The target is intraflagellar transport protein 25 homolog.

Target sequence: MRAADWCLSAAGAALVMATSSDTEHPARNVADGSSDTFWTTTGMFPQEFIIGFPKRVTISKVGIQCYLVRSLRIERSVSKDPVDFKECVEKDLQHTEGQLQMEEFPLPDFQATYLRFIIKSAFDHFVSVHRVMAEGTAEDT

Starting nanobody, numbered sequentially along the chain: DVQLVESGGGLVQPGGSLRLSCAASESIAGFLFIAWYRQGPGEQRELVAVISGGGYGTYADSVKGRFTISRDNAKNMVYLLMSNLRPEDTAVYYCNRPGSRPWGQGTQVTVSS

A model of the two together, with the target as the first chain:
């Protein structure tokens, strides 16, 4: 089964961990498919969140829509628990006032049960993450 | 560039209230975020509150429940309503777009008995 976005809550993805949370801007907002909702960090960097898939997926592209993010690292795990993460990509992003950072990372196919998004640094005292995406395939049943 | 000018600071007793204003030189309707910051004597500037384009506020833990950020796009204004003020809230307060330079002059808030 191929899906354009395995990170959607509607596709069974779950927000399993976030290092900070605001009641009005919780981390699960990254998984609702809307750029109008977002997670806002409330503490010192680095900050991170982890998306869990309902099953093992083979991912070919990861995307993120965010703001004020300077240094981003994305990791994956194939474990049953959110442990043993390996790097997928690390990139310094550009900031343009008033424009969301829209990043896509086509990658050699990899398997994952979890994706970990690490915001290593920011252009200000917080960042917002509006949406994350993972294009790929999963086993039927 | 949009200019953001702070006003409304003053001297207030502990437990008192103030409303700070941030006047924009141009429309703020399309801004993703506008924020209030503060810098106390000998301290680094810290984030106080952020308001999104949709009007959702985020607050530093030290001010949650006491401060309210709001925006009025029609008037090109952002406000910080400060209630139950404490001496540790004494600072110069700044309004800016996150990630933006330069900073305005700020507005002084002094909480003293």
């Amino acid at each position: 089964m191929r899906a354009a976005d395995w990170c959607l809550s509607a596709a069974g993805a779950a927000l399993v961990m976030a290092t900070s949370s605001d009641t009005e801007h919780p981390a699960r907002n990254v998984a609702d498919g809307s750029s109008d909702t977002f997670w806002t960090t409330t503490g010192m960097f680095p900050q991170e969140f982890i998306i869990g898939f309902p099953k093992r997926v083979t991912i070919s592209k990861v995307g993120i829509q965010c703001y004020l993010v300077r240094s981003l690292r994305i990791e994956r795990s194939v474990s049953k628990d959110p442990v043993d993460f390996k790097e997928c990509v690390e990139k310094d992003l550009q900031h343009t006032e008033g424009q969301l950072q829209m990043e896509e990372f086509p990658l050699p196919d990899f398997q994952a049960t979890y994706l970990r998004f690490i915001i290593k640094s920011a252009f200000d005292h917080f960042v917002s993450v509006h949406r994350v995406m993972a294009e790929g395939t999963a086993e039927d049943t | 560039d949009v200019q953001l000018v702070e006003s409304g600071g003053g001297l207030v007793q502990p437990g008192g209230s103030l409303r700070l204003s941030c006047a924009a030189s141009e429309s703020i309707a399309g801004f993703l975020f506008i924020a209030w910051y503060r810098q106390g004597p000998g301290e680094q500037r810290e984030l106080v509150a952020v308001i999104s384009g949709g009007g959702y506020g985020t607050y530093a833990d030290s001010v949650k429940g006491r401060f309210t950020i709001s925006r009025d796009n029609a008037k090109n204004m952002v406000y910080l309503l400060m209630s139950n003020l404490r001496p540790e809230d004494t600072a110069v307060y700044y309004c800016n777009r996150p990630g933006s330079r330069p900073w305005g002059q700020g507005t002084q808030v002094t909480v003293s008995s």

Every structure and every effect on binding described here comes from computation, not from experiment.

The first trial, p.Gly54Lys in the binder's CDR2, scores above the starting design. Glycine has no steady contact with the target, whereas lysine just reaches target Asp36. Attraction between opposite charges may contribute, although so faint a contact is weak evidence. This variant becomes the parent sequence, the best so far and the basis for further mutations.

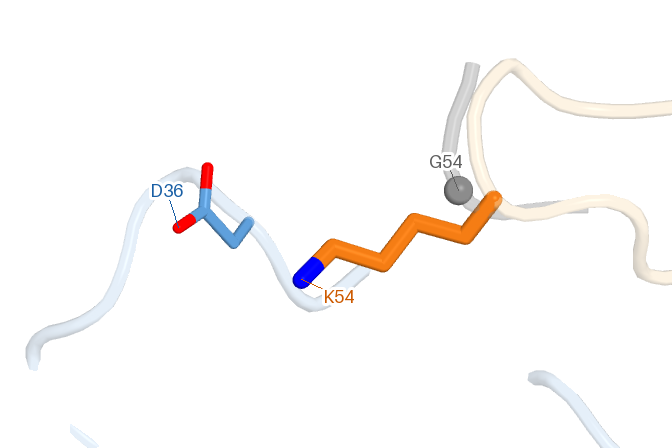
The p.Gly54Lys site beside target Asp36, with the old residue in gray, the new side chain in orange and the target in blue. Throughout, dashed lines are the polar contacts of just the one model drawn; the text goes by what most predictions agree on, which may be fewer bonds.

In CDR3, p.Ser100Arg scores about level with the parent sequence and is not kept. Serine only grazes target Glu97, while arginine lies against it and forms a salt bridge. Binder Arg97 already pairs with that glutamate, so a second positive charge may have little to add.

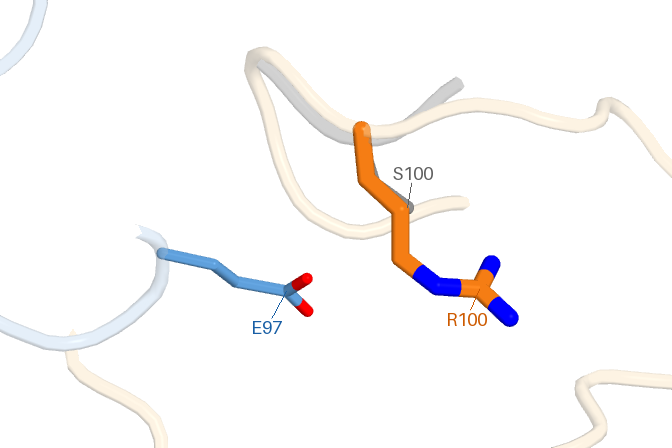
The p.Ser100Arg site with target Glu97.

The combination p.Leu32Asn/p.Phe33Ile/p.Thr58Arg scores far below the parent sequence. In the parent's CDR1, Leu32 rests on target Tyr67 and Gly98, and Phe33 sits among target Phe38, Tyr67, Phe126 and Ser128. In CDR2, Thr58 touches target Asp22 and hydrogen-bonds to target His25. The variant has no reliable predicted placement. Poorer nonpolar packing by CDR1 is a plausible cause, but the three effects cannot be separated.

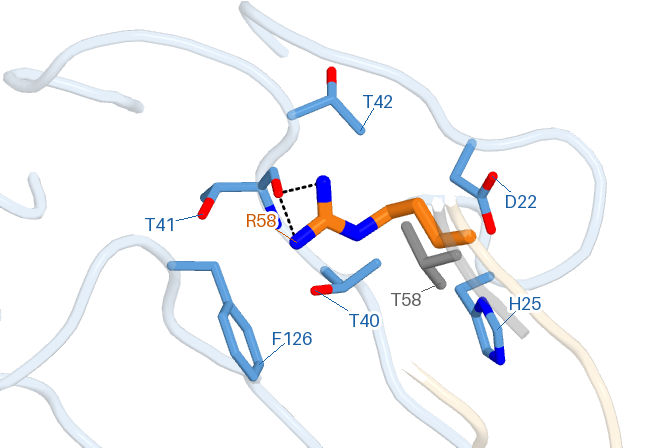
The p.Thr58Arg site amid target Asp22, His25, Thr40 and Phe126.

The trial of p.Thr58Asn/p.Gly99Leu/p.Ser100Tyr also scores far below the parent sequence. Besides replacing the threonine next to target Asp22 and His25, it enlarges two small CDR3 residues: Gly99, which makes a backbone hydrogen bond to target Asp124, and Ser100, near target Glu97. The loop may not accommodate the bulk, but no dependable model of the complex is available to show this.

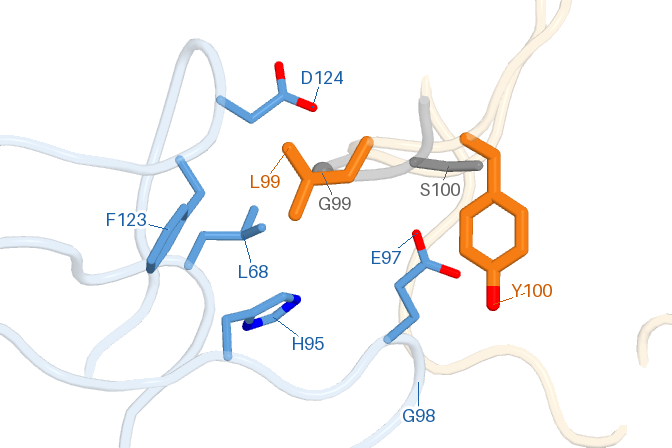
The p.Gly99Leu/p.Ser100Tyr sites with target Leu68, His95, Glu97, Phe123 and Asp124.

Alone, p.Gly99Leu is expected to hurt binding greatly. The glycine's backbone bond to target Asp124 can no longer be traced, because the binder's position becomes uncertain. This mutation could by itself account for the preceding loss, and suggests that the loop needs glycine's small size or backbone freedom.

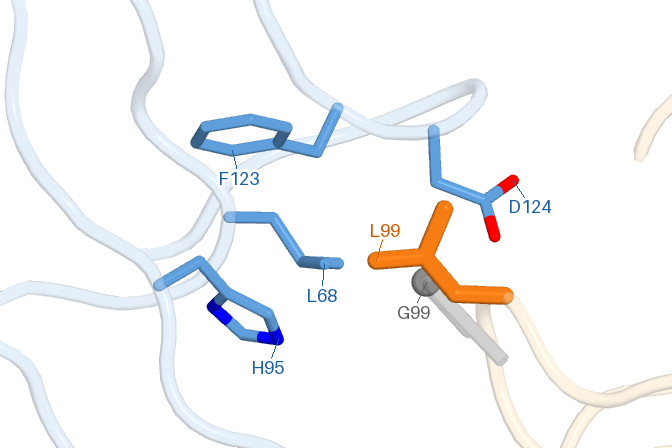
The p.Gly99Leu site with target Leu68, His95, Phe123 and Asp124.

In CDR1, p.Leu32His scores below the parent sequence. Histidine retains leucine's contacts with target Tyr67 and Gly98, reaches target Leu100, and adds a hydrogen bond to the backbone of that glycine. Added contacts need not be favorable overall: taking a polar ring out of water in this largely nonpolar spot may cost more than the bond repays.

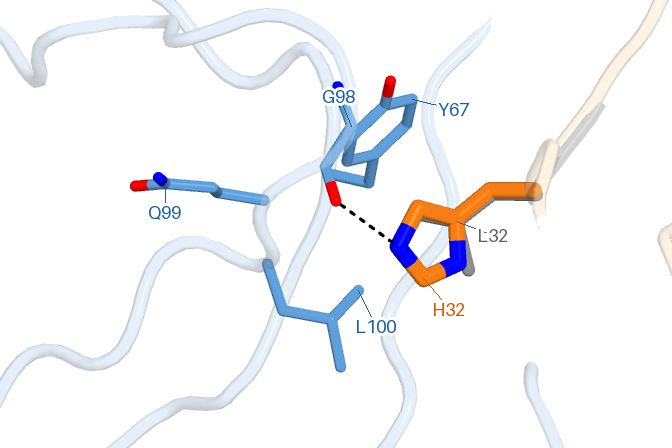
The p.Leu32His site with target Tyr67, Gly98, Gln99 and Leu100.

With p.Phe33Ile/p.Lys54Tyr/p.Tyr56Gly, the design scores far below the parent sequence. It gives up the ring that meets target Phe38, Tyr67 and Phe126, the charge near target Asp36, and a light CDR2 contact with target Glu24 and His25. No trustworthy arrangement of the complex emerges. Binder Phe33 has the most extensive contacts of the three, making its loss the natural suspect, though it is not tested alone.

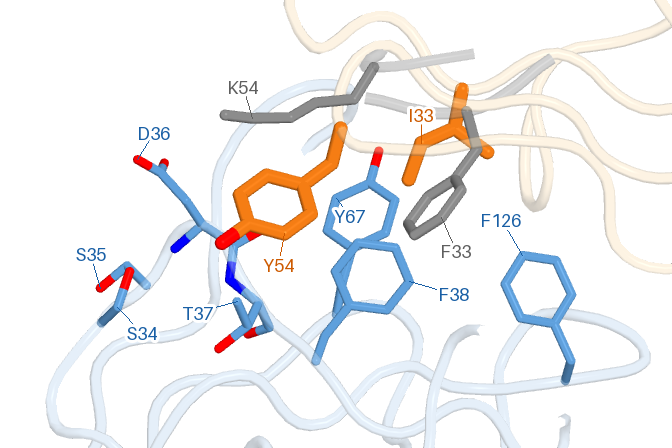
The p.Phe33Ile/p.Lys54Tyr sites, overlaid on the parent's pose, with target Asp36, Phe38, Tyr67 and Phe126.

The CDR2 mutation p.Tyr56Met is expected to help binding, and it joins Lys54 in the parent sequence. Where tyrosine only brushes target Glu24 and His25, methionine settles against Glu24. Its flexible side chain probably follows the nonpolar stem of the glutamate more closely than a rigid ring can.

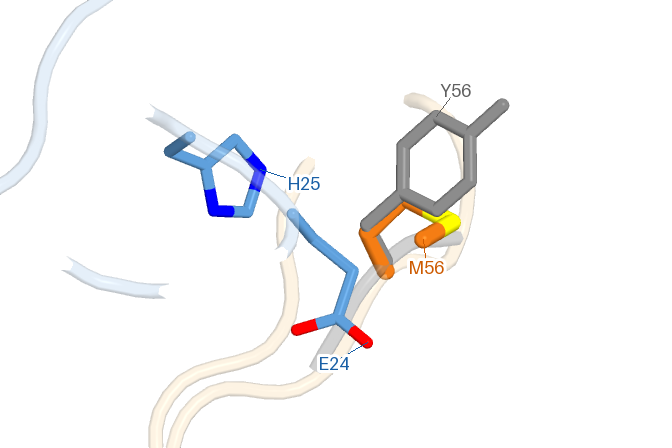
The p.Tyr56Met site with target Glu24 and His25.

In CDR3, p.Pro98Thr scores far below the new parent sequence. Proline nestles against target Leu68, Asp124 and Phe126, whereas the threonine variant cannot be placed with confidence. Proline likely supplies both a nonpolar surface and a backbone restraint that positions neighboring binder Gly99 for its hydrogen bond.

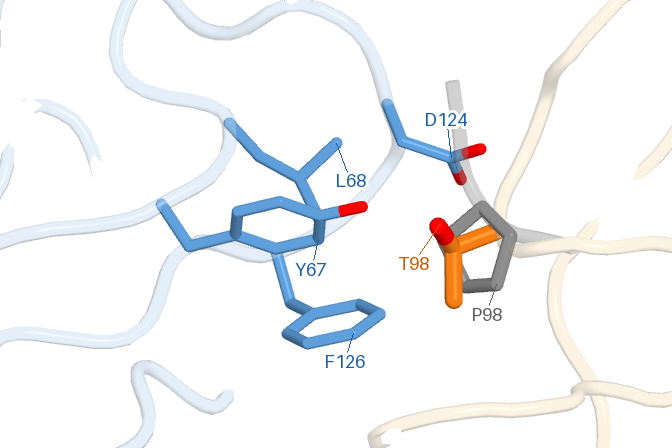
The p.Pro98Thr site, overlaid on the parent's pose, with target Tyr67, Leu68, Asp124 and Phe126.

The mutation p.Thr58Ala is expected to hurt binding. Threonine lies against target Asp22, while the shorter alanine only skims target Asp22, His25 and Thr40. Elsewhere, binder Lys54 and Lys64 gain salt bridges to target Asp36 and Asp22, respectively, and binder Gly57 gains a backbone hydrogen bond to target His25. However, binder Met56 loses its hold on target Glu24. Close packing by CDR2 appears to be worth more than these new polar links.

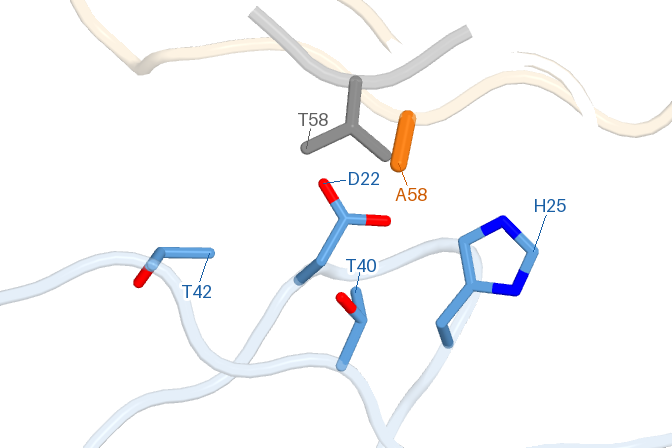
The p.Thr58Ala site with target Asp22, His25, Thr40 and Thr42.

Shortening three CDR2 residues with p.Lys54Gly/p.Met56Gly/p.Thr58Ala scores below the parent sequence. Position 54 has no steady target contact in either design. Methionine's packing against target Glu24 gives way to a faint touch on target His25, and alanine again only skims target Asp22 and His25. The result is consistent with a need for side chains large enough to reach this surface.

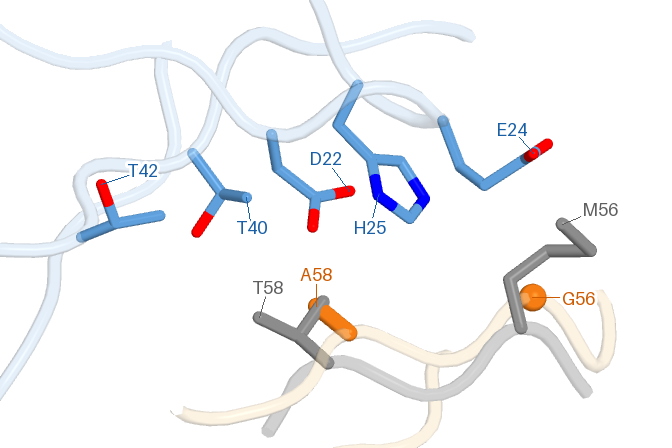
The p.Met56Gly/p.Thr58Ala sites with target Asp22, Glu24 and His25.

For p.Leu32Tyr/p.Phe33Leu/p.Thr58Tyr, the score falls far below that of the parent sequence. Tyrosines replace the leucine beside target Tyr67 and Gly98 and the threonine beside target Asp22, while position 33 loses its ring among the target's aromatic residues. With no reliable bound structure, crowding cannot be distinguished from lost aromatic packing.

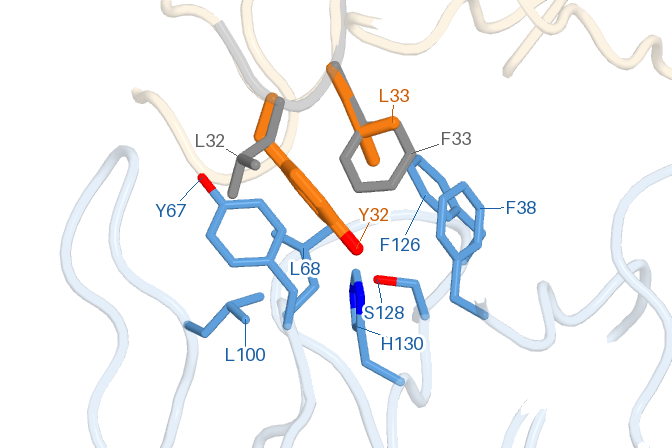
The p.Leu32Tyr/p.Phe33Leu sites, overlaid on the parent's pose, with target Phe38, Tyr67, Leu100 and Phe126.

Together, p.Leu32Phe/p.Phe33Val/p.Arg97Leu are expected to hurt binding severely. They enlarge the residue beside target Tyr67 and Gly98, shrink the one in the aromatic cluster, and remove the CDR3 charge that pairs with target Glu97. The new contacts are too uncertain to describe. Either the missing ring or the missing salt bridge could explain the loss.

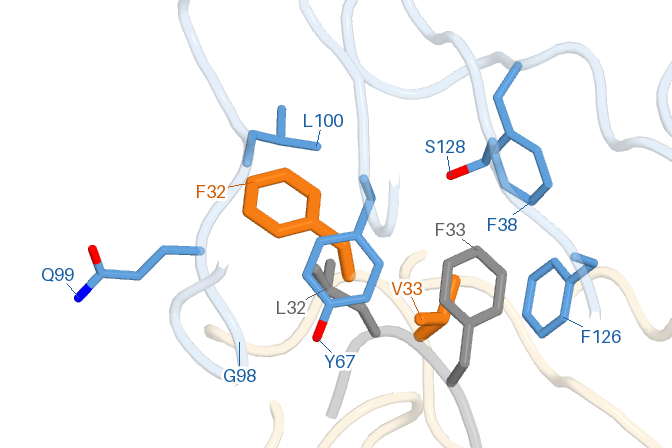
The p.Leu32Phe/p.Phe33Val sites with target Phe38, Tyr67, Gly98, Leu100 and Phe126.

The single mutation p.Leu32Met leaves the score essentially unchanged, so the parent sequence keeps leucine. Methionine preserves the contacts with target Tyr67 and Gly98 and extends to target Gln99 and Leu100. The site seems to tolerate another nonpolar residue, with the wider contact perhaps offset by the cost of ordering a flexible chain.

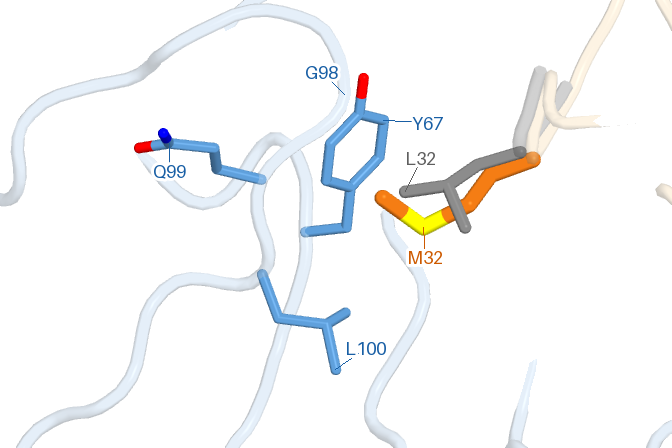
The p.Leu32Met site with target Tyr67, Gly98, Gln99 and Leu100.

The combination p.Leu32Phe/p.Ser52Asp/p.Thr58Ile scores above the parent sequence, and all three mutations are carried forward. Binder Phe32 keeps the contacts with target Tyr67 and Gly98 and adds target Leu100. In CDR2, Asp52 retains serine's contact with target Phe38 and gains a hydrogen bond to target His25. Binder Ile58 leans on that same histidine, whereas threonine lay against target Asp22. Broader nonpolar packing and a well-placed hydrogen bond acceptor may both contribute, but no single mutation can take the credit.

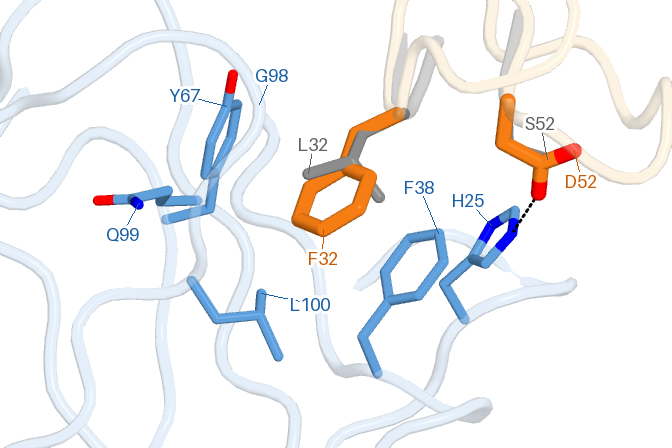
The p.Leu32Phe/p.Ser52Asp sites with target His25, Phe38, Tyr67, Gly98 and Leu100.

Repeated in this background, p.Gly99Leu scores far below the parent sequence. The modelled leucine keeps the backbone bond to target Asp124 and meets target Leu68, His95 and Phe123. Binder Leu47, Lys54 and Ile58 also gain contacts with target Phe126, Asp36 and Phe38, respectively. These contacts do not explain the loss, which may instead reflect strain in the loop.

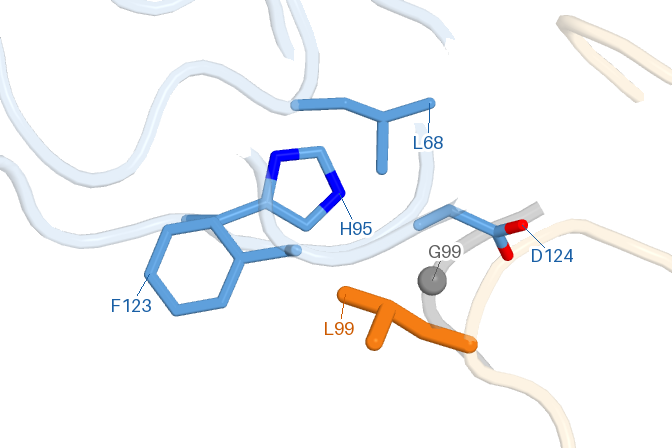
The p.Gly99Leu site among target Leu68, His95, Phe123 and Asp124.

The trial of p.Phe32Leu/p.Met56Ser/p.Gly99Leu likewise scores far below the parent sequence. Binder position 32 loses touch with target Leu100, and position 56 trades packing against target Glu24 for a hydrogen bond to target His25. Binder Leu99 makes the same contacts as in the preceding trial, and Ile58 gains target Phe38 and Thr40. Given its effect alone, Leu99 is probably a major cause.

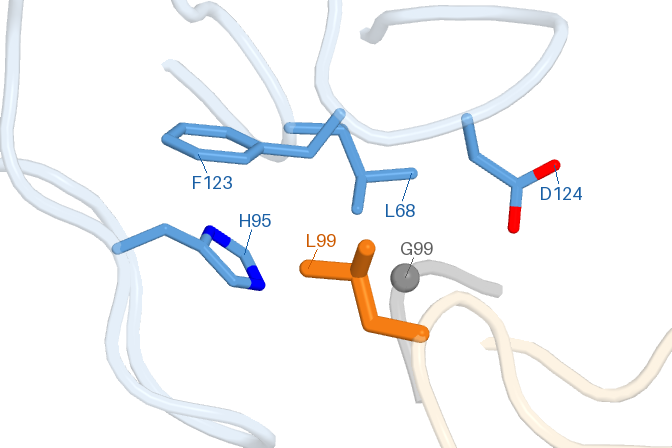
Target Leu68, His95, Phe123 and Asp124 around the p.Gly99Leu site.

The best design overall carries p.Leu32Phe/p.Ser52Asp/p.Gly54Lys/p.Tyr56Met/p.Thr58Ile. It scores far above the starting nanobody, and its interface is predicted with confidence.

Final sequence: DVQLVESGGGLVQPGGSLRLSCAASESIAGFFFIAWYRQGPGEQRELVAVIDGKGMGIYADSVKGRFTISRDNAKNMVYLLMSNLRPEDTAVYYCNRPGSRPWGQGTQVTVSS

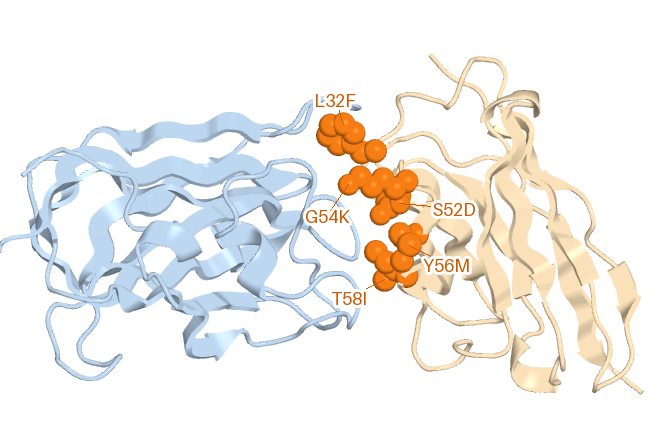
The whole final complex, with the target in pale blue, the binder in pale orange and the side chains that differ from the start as orange spheres.

The predictions favor a binder that preserves an aromatic Phe33 against target Phe38, Tyr67 and Phe126, and a compact Pro98 and Gly99 beside target Asp124. Binder Arg97 supplies a positive charge for target Glu97. The evidence for Pro98 and Gly99 comes from single mutations, while that for Phe33 and Arg97 rests on contacts and combined changes. Binder Tyr37, Arg45 and Leu47 in the framework and Val50 in CDR2, all untested, cover the target loop from Asp124 to Phe126.

Around this core, the predictions favor a sizeable nonpolar residue at binder position 32, lysine at 54 near target Asp36, and flexible methionine at 56 against target Glu24. Binder Asp52 and Ile58, both meeting target His25, are favored as a set with Phe32. The changes to avoid are leucine at 99, threonine at 98, histidine at 32, alanine at 58 and, probably, any loss of the ring at 33. Extra contacts or polar bonds do not by themselves improve predicted binding to this target.